# Fitting a minibinder to the UPF0235 protein EC580_02265

Lysine and arginine carry their charge on long, flexible arms, and a binder that covers them must make up for the water it displaces. That is the problem on UPF0235 protein EC580_02265 from Acidithiobacillus sulfuriphilus, where the site mixes these residues with prolines and exposed backbone.

Target sequence: MNMGCLESRGEDLLLHIHVQPGAKSSAVVGRHGNAVKIRLRARPVEGAANAALCAFLCDRLGLSRRQVELLRGDSARDKVIAIHAPGSAARALLQEWTQDSSPATETP

Starting binder, 69 residues with three helices: SDRYYAGMSDEEVKRLGIEHAEAYLEVARDDGDEEVAEDNRELYERSKALPPAEARRAYNAYYDDDEEQ

Structure prediction before any mutation:
């Protein structure tokens, strides 16, 4: 059960993220407790990790910047991102990232 | 090329880089992320050996994606 990783709120999804800073490249790692672990390449300066996270999500999910909003964790490793009105492709990717066993939706 | 370290001496830039590498190493070890831990252990060792005059260039190259590796 993906309790706490990905929540539905009307047309929005809330994504719970655990950030691993200091990576040479950004990537989705998988689940980390009740969050998705994402490695981020970002400078160790205020705001850089948040900007890098939002840019990463936009790129990977095919979203515009205004569809991605940091709700919590501005200065913390555990963050909550609102994803506004994601389409079906973005929803499918988010479910894969938060993967529990779901054989009926196997890729490709 | 010094927009991230403006107002800092070369020695302060080196010290900050060492501190950041050490902090990220510790965080990665706490998560059990051996790949990121090794990356930052390597950066930590390189940082200790850096002449201060080279620190800005080194950290800008490490964190910018338009620098040569």
């Amino acid at each position: 059960m993906n309790m706490g990783c990905l929540e539905s709120r009307g047309e929005d999804l809330l994504l719970h993220i655990h950030v691993q800073p200091g990576a040479k490249s950004s990537a989705v790692v998988g689940r980390h407790g009740n969050a998705v672990k994402i490695r981020l390449r970002a400078r160790p300066v205020e705001g850089a990790a948040n900007a890098a996270l939002c840019a990463f999500l936009c790129d990977r999910l095919g979203l515009s910047r205004r569809q991605v909003e940091l709700l919590r964790g501005d200065s913390a490793r555990d963050k909550v991102i609102a994803i506004h009105a994601p389409g079906s492709a973005a929803r499918a990717l988010l479910q894969e990232w938060t993967q529990d066993s779901s054989p009926a939706t196997e890729t490709p | 090329s010094d927009r991230y370290y403006a107002g800092m001496s070369d020695e302060e830039v080196k010290r900050l880089g060492i501190e950041h590498a050490e902090a990220y190493l510790e965080v990665a070890r706490d998560d059990g992320d051996e790949e990121v831990a090794e990356d930052n252990r390597e950066l930590y060792e390189r940082s200790k050996a850096l002449p201060p005059a080279e620190a800005r260039r080194a950290y800008n190259a490490y964190y910018d994606d338009d620098e040569e590796q």

All structures and binding effects here, however plausible, are computed rather than measured. Each mutant is built from and compared with the reference, the best design so far. Substitutions are always in the binder.

## The acidic patch and the C-terminal region

The first mutant is D31M/V36A/Y59W. In helix 1, Asp31 forms salt bridges with target Lys37 and Arg77, hydrogen-bonds to His18 and rests against His32. Val36 in helix 2 contacts target Gln20, Ala23 and Arg39, while Tyr59 in helix 3 grazes Arg43. Claim: mutant and reference bind about equally. True or false?

Result: False; predicted binding is far worse, with no reliable placement on the target. Losing the Asp31 charge and shrinking Val36 could both hurt, but neither is tested alone.

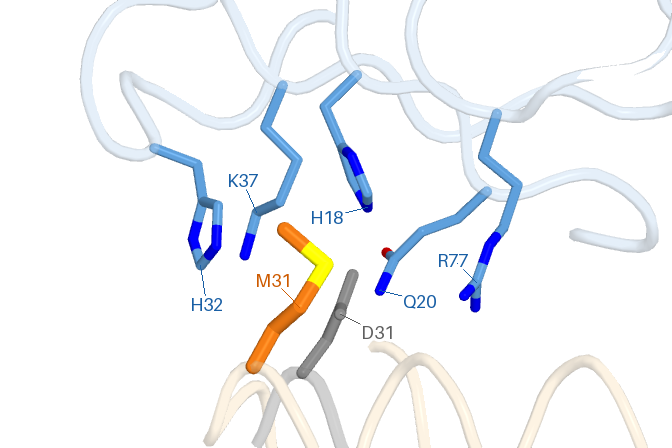
D31M near target His18, Gln20, His32, Lys37 and Arg77, with the old side chain gray, the new one orange and target residues blue. Throughout, dashed lines are the polar contacts of just the one model drawn; the text follows the consensus of the predictions, so the two can differ.

L16M changes a helix 1 leucine that has no lasting target contact. Is it a gain-of-affinity substitution?

Result: No, predicted affinity is about unchanged, and the reference stays. Methionine also stays clear of the target, probably explaining the indifference.

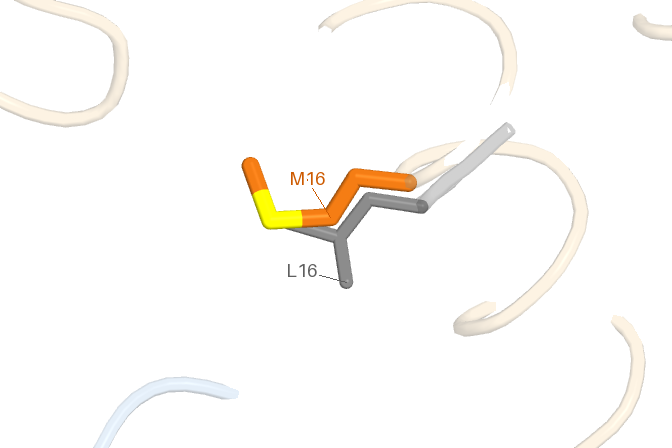
L16M, with no target residue near enough to draw.

Y63M replaces a helix 3 tyrosine lying against target Arg43 and Pro44. Does binding go down?

Result: Yes, predicted binding falls steeply, and no dependable complex emerges. An aromatic ring offers arginine and proline a broad, flat surface that flexible methionine probably cannot reproduce.

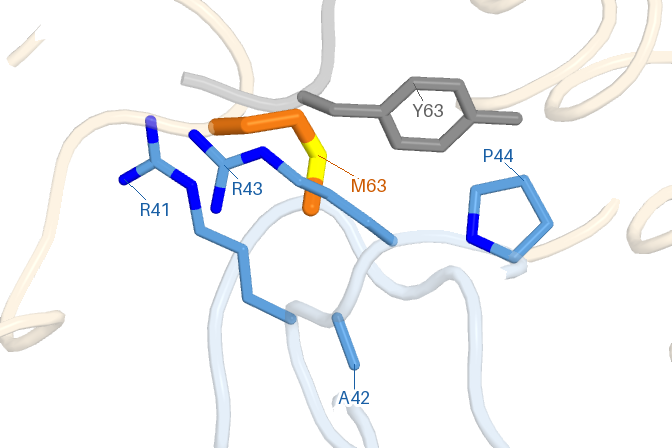
Y63M beside target Arg41, Ala42, Arg43 and Pro44.

Next comes N40D/Y62F/Q69L. Asn40 in helix 2 hydrogen-bonds to the target's Gly22 backbone, Tyr62 in helix 3 bonds through its own backbone to target Arg41, and terminal Gln69 has no regular partner. True or false: binding stays about equal?

Result: False; predicted binding is much weaker, and the binder's position is uncertain. Aspartate lacks asparagine's hydrogen-bond donor, a possible cause that this triple substitution cannot isolate.

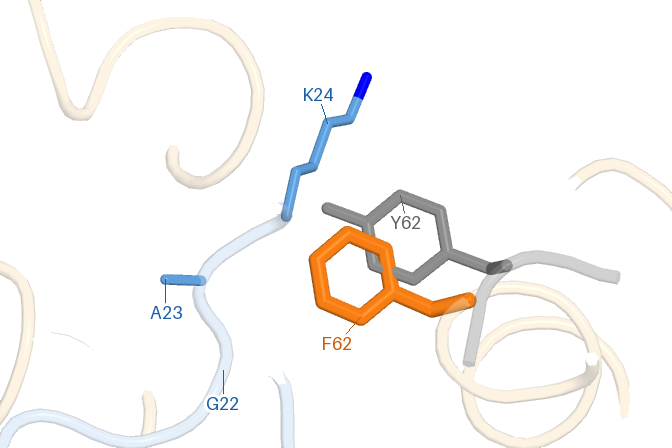
Y62F with target Gly22, Ala23 and Lys24.

D65G removes an aspartate in the C-terminal loop that only brushes target Arg41. Does affinity rise?

Result: Yes, predicted affinity improves, and D65G becomes the reference. Glycine still only brushes Arg41, but binder Tyr24 gains a hydrogen bond to the target's Ala42 backbone, and binder Val36 reaches target Gly22. The Asp31 contact with target His32 and the Tyr62 bond to target Arg41 disappear. A looser tail may let the binder settle differently.

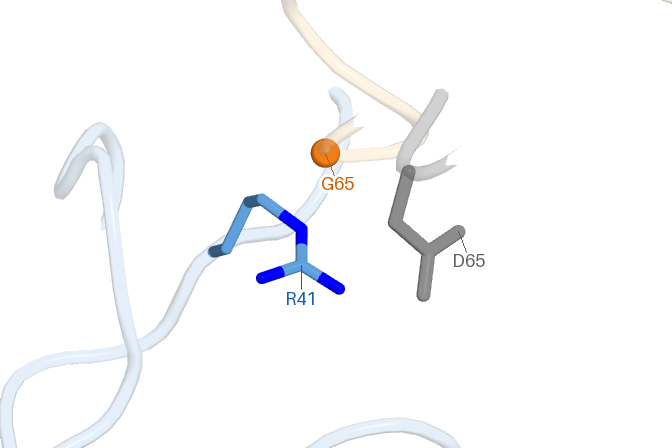
D65G next to target Arg41.

## Helix 2 and the N-terminal loop

E35Q neutralizes a helix 2 glutamate that lies along target Arg39 and forms a salt bridge with it. Is binding weakened?

Result: No, predicted binding stays about level, and the reference is kept. Glutamine still lies along Arg39 and hydrogen-bonds to it, so a neutral polar partner appears sufficient.

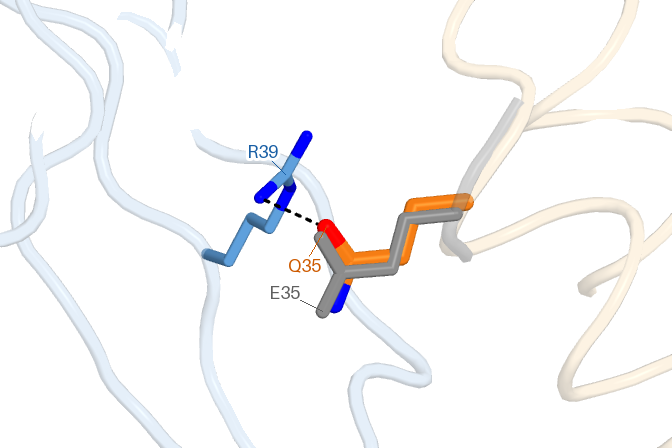
E35Q facing target Arg39.

Y5I/E35A/D39V changes that same glutamate, along with loop Tyr5, which skims target Arg43, and helix 2 Asp39, which leans on target Lys24. Claim: this mutant matches the reference. True or false?

Result: False; it is predicted to bind worse. Ile5 loses touch with the target, Ala35 hardly reaches Arg39, and Val39 still leans on Lys24. Binder Glu42 loses its salt bridge to target Lys24, and binder Asn60 its bond to target Arg43. Fewer polar partners for these charges may explain the decline.

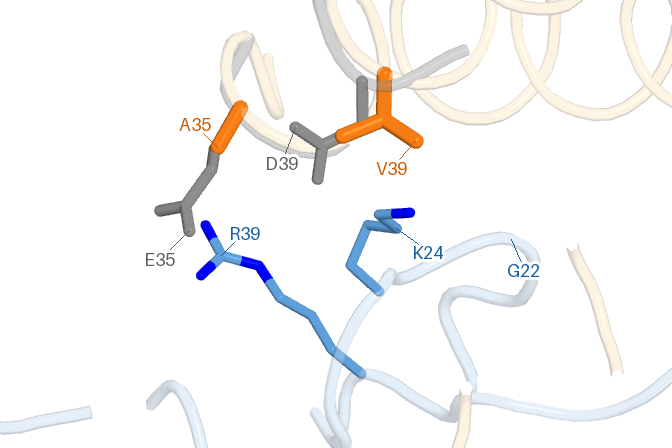
D39V and E35A with target Gly22, Lys24 and Arg39.

In Y4W/Y5T/Y62L, the first two substitutions affect loop tyrosines that respectively press on and skim target Arg43. The third replaces Tyr62, now resting on target Lys24. Is this a gain in affinity?

Result: No, predicted affinity is reduced. Trp4 spreads over target Arg43, Pro44 and Val45, but Thr5 makes no lasting contact, and Leu62 trades Lys24 for a backbone bond to Arg41. Binder Tyr24 and Glu42 also lose polar links. The wider tryptophan contact apparently does not offset the other changes.

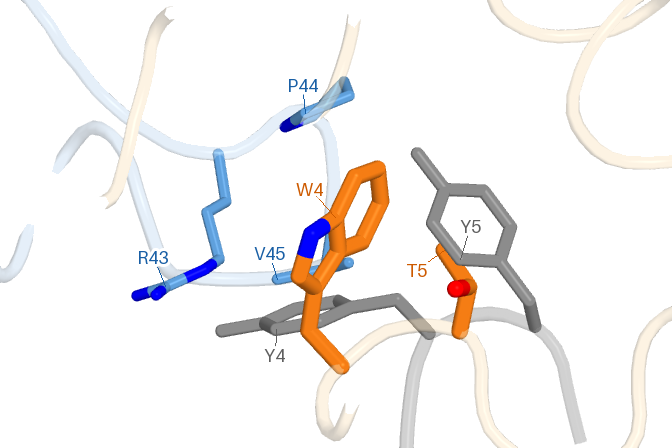
Y4W and Y5T near target Arg43, Pro44 and Val45.

V36M lengthens the helix 2 valine nestled against target Gln20, Gly22, Ala23 and Arg39. Does binding drop?

Result: Yes, predicted binding drops sharply. Methionine meets the same residues, but binder Asp33 and Glu35 no longer lie against target Gln20 and Arg39, respectively. The longer side chain probably props its neighbors away.

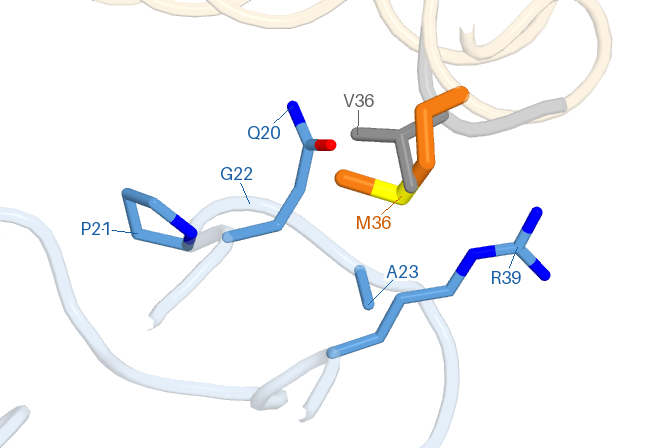
V36M among target Gln20, Pro21, Gly22, Ala23 and Arg39.

## Around the target's loops

H20L replaces the helix 1 histidine that sits on target Pro44. True or false: the two designs bind about equally?

Result: False; the mutant is predicted to bind far worse. Leucine still touches Pro44, while binder Tyr24 loses its bond to target Ala42 and binder Val36 leaves target Gly22. Shape may matter more here than hydrophobicity, though these contacts do not explain so large a fall.

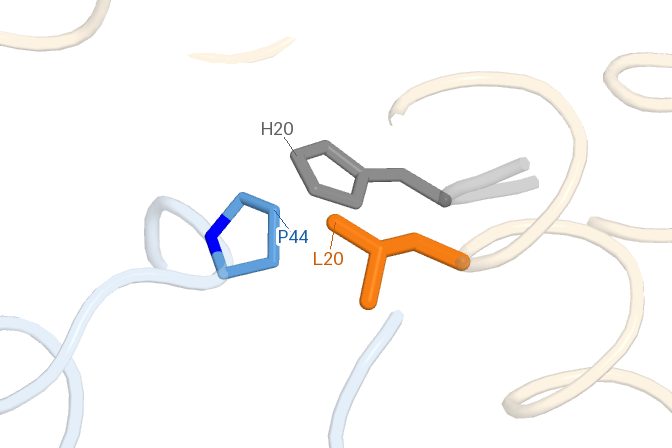
H20L against target Pro44.

Y4F/N40H/D64E changes Tyr4, which presses on target Arg43, Asn40, which bonds to the target's Gly22 backbone, and loop Asp64, now salt-bridged to Arg43. Does this combination raise affinity?

Result: No, it lowers predicted affinity. Each new residue preserves the old interaction, yet binder Tyr24, Glu35 and Val36 lose contacts while Tyr62 and Tyr63 gain some. The bulkier histidine may shift the fit, but the cause is unresolved.

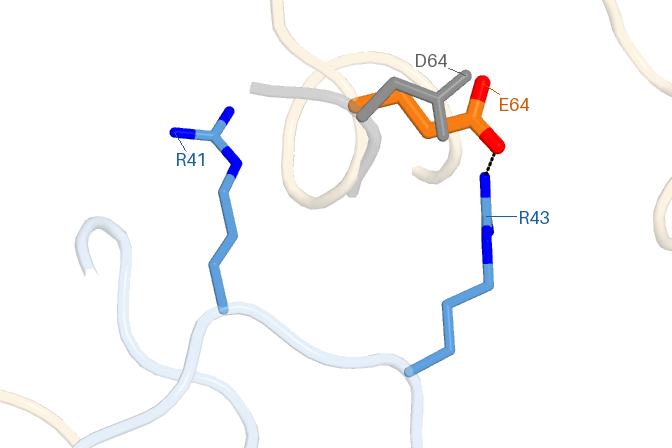
D64E with target Arg41 and Arg43.

A28L/D33N/D64E again lengthens Asp64, the partner of target Arg43. Ala28 in helix 1 just reaches target Gln20, while loop Asp33 contacts Gln20 and forms salt bridges with target Lys37 and Arg39. Does binding go down?

Result: Yes, predicted binding is far weaker, with no trustworthy arrangement of the pair. Leucine may crowd Gln20, and asparagine cannot balance the positive charges; either could contribute.

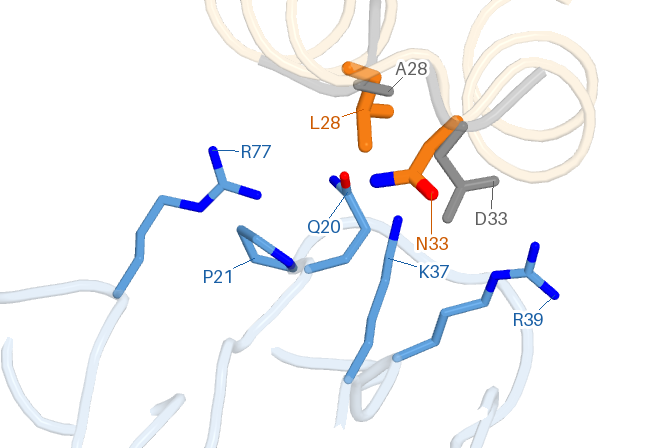
D33N and A28L, laid onto the reference's pose, with target Gln20, Pro21, Lys37, Arg39 and Arg77.

H20V/N60Y/Y63L alters His20 on target Pro44, helix 3 Asn60, which hydrogen-bonds to target Arg43, and Tyr63, which covers both. Claim: binding is about the same. True or false?

Result: False; predicted binding is much worse. Val20 keeps Pro44, but Tyr60 finds no stable partner. Leu63 retains Arg43 and gains a backbone bond to Arg41, yet leaves Pro44, as does binder Tyr24. Uncovering that proline is a plausible cause, consistent with Y63M.

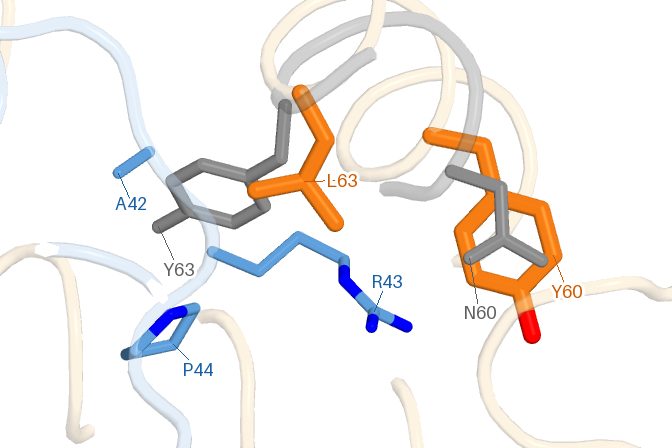
Y63L and N60Y beside target Ala42, Arg43 and Pro44.

A28H/D39E/N40L replaces Ala28 at the edge of target Gln20, Asp39 against target Lys24, and Asn40, bonded to the target's Gly22 backbone. Is affinity improved?

Result: No, predicted affinity is greatly reduced, and the complex cannot be modelled with confidence. Leucine's side chain cannot hydrogen-bond, and histidine may be too large at position 28, though their effects cannot be separated.

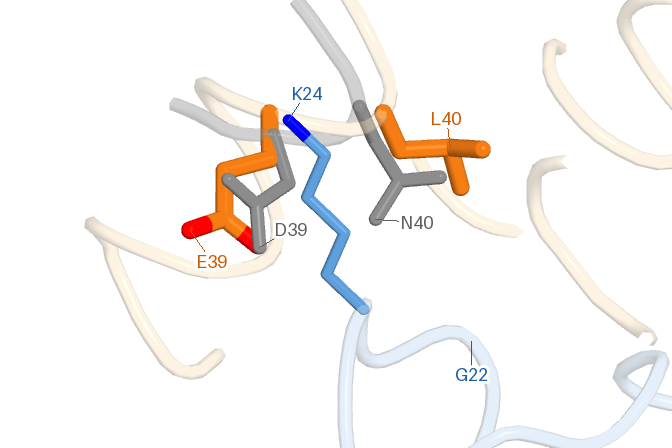
D39E and N40L near target Gly22 and Lys24.

## Helix 1 and the target's prolines

H20V/V27L/G65D changes His20 on target Pro44 and helix 1 Val27, which touches target Pro21 and Arg77. It also returns Gly65, barely within reach of target Arg41, to aspartate. Does binding decrease?

Result: No, predicted binding goes up instead, making this mutant the reference. Val20 stays on Pro44, Leu27 keeps both partners and adds a backbone hydrogen bond to Arg77, and Asp65 has no lasting contact. Binder Tyr4 reaches target Val45, and the Asp31 and Tyr62 contacts lost with D65G return, while its gains vanish. Helix 1 may sit more snugly, but no single substitution can take the credit.

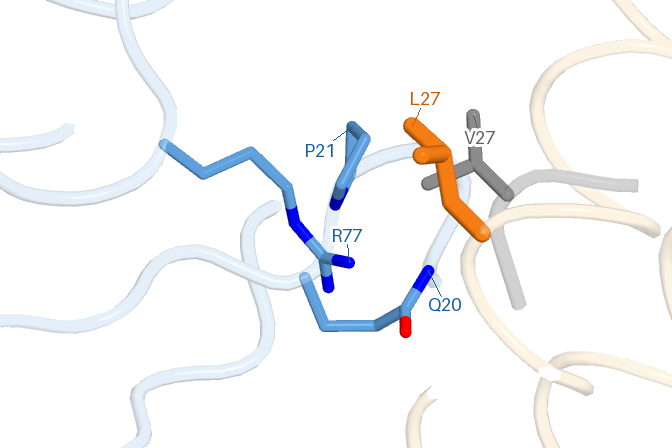
V27L with target Gln20, Pro21 and Arg77.

V20M lengthens the valine now sitting on target Pro44. True or false: mutant and reference bind about equally?

Result: False; predicted binding is far worse. Methionine still touches Pro44, but binder Asp33 and Glu35 stop lying against target Lys37 and Arg39, respectively. Like leucine, it may fit poorly here and tilt the binder.

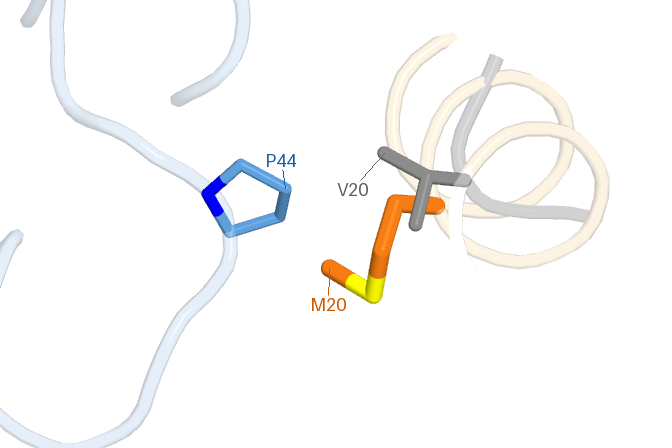
V20M against target Pro44.

## What the target wants

The best design differs from the start only by H20V/V27L. It is predicted to bind far better, through a confidently modelled interface.

Final sequence: SDRYYAGMSDEEVKRLGIEVAEAYLELARDDGDEEVAEDNRELYERSKALPPAEARRAYNAYYDDDEEQ

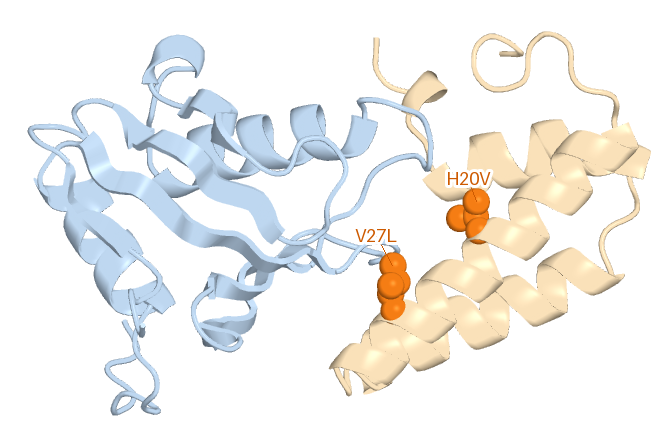
The final complex, with the target pale blue, the binder pale orange and the side chains that differ from the start as orange spheres.

The predictions favor close-fitting cover for the target's prolines. Binder Tyr24 spans target Pro21, Gly22 and Pro44, Tyr63 lies on Arg43 and Pro44, and Val20 with Leu27 is the best pairing tried. Compact Val36 suits the surface around target Gln20 and Ala23.

They also favor keeping acidic Asp31 and Asp33 opposite target Lys37, Arg39 and Arg77, and Asn40 opposite the Gly22 backbone, although that evidence comes from combined substitutions. Binder position 35 accepts either glutamate or glutamine.

The clearest things to avoid are methionine at binder positions 20, 36 and 63 and leucine at 20; enlarging Ala28 is also suspect. In these models, a hydrophobic replacement can keep every partner of the old residue and still fit worse.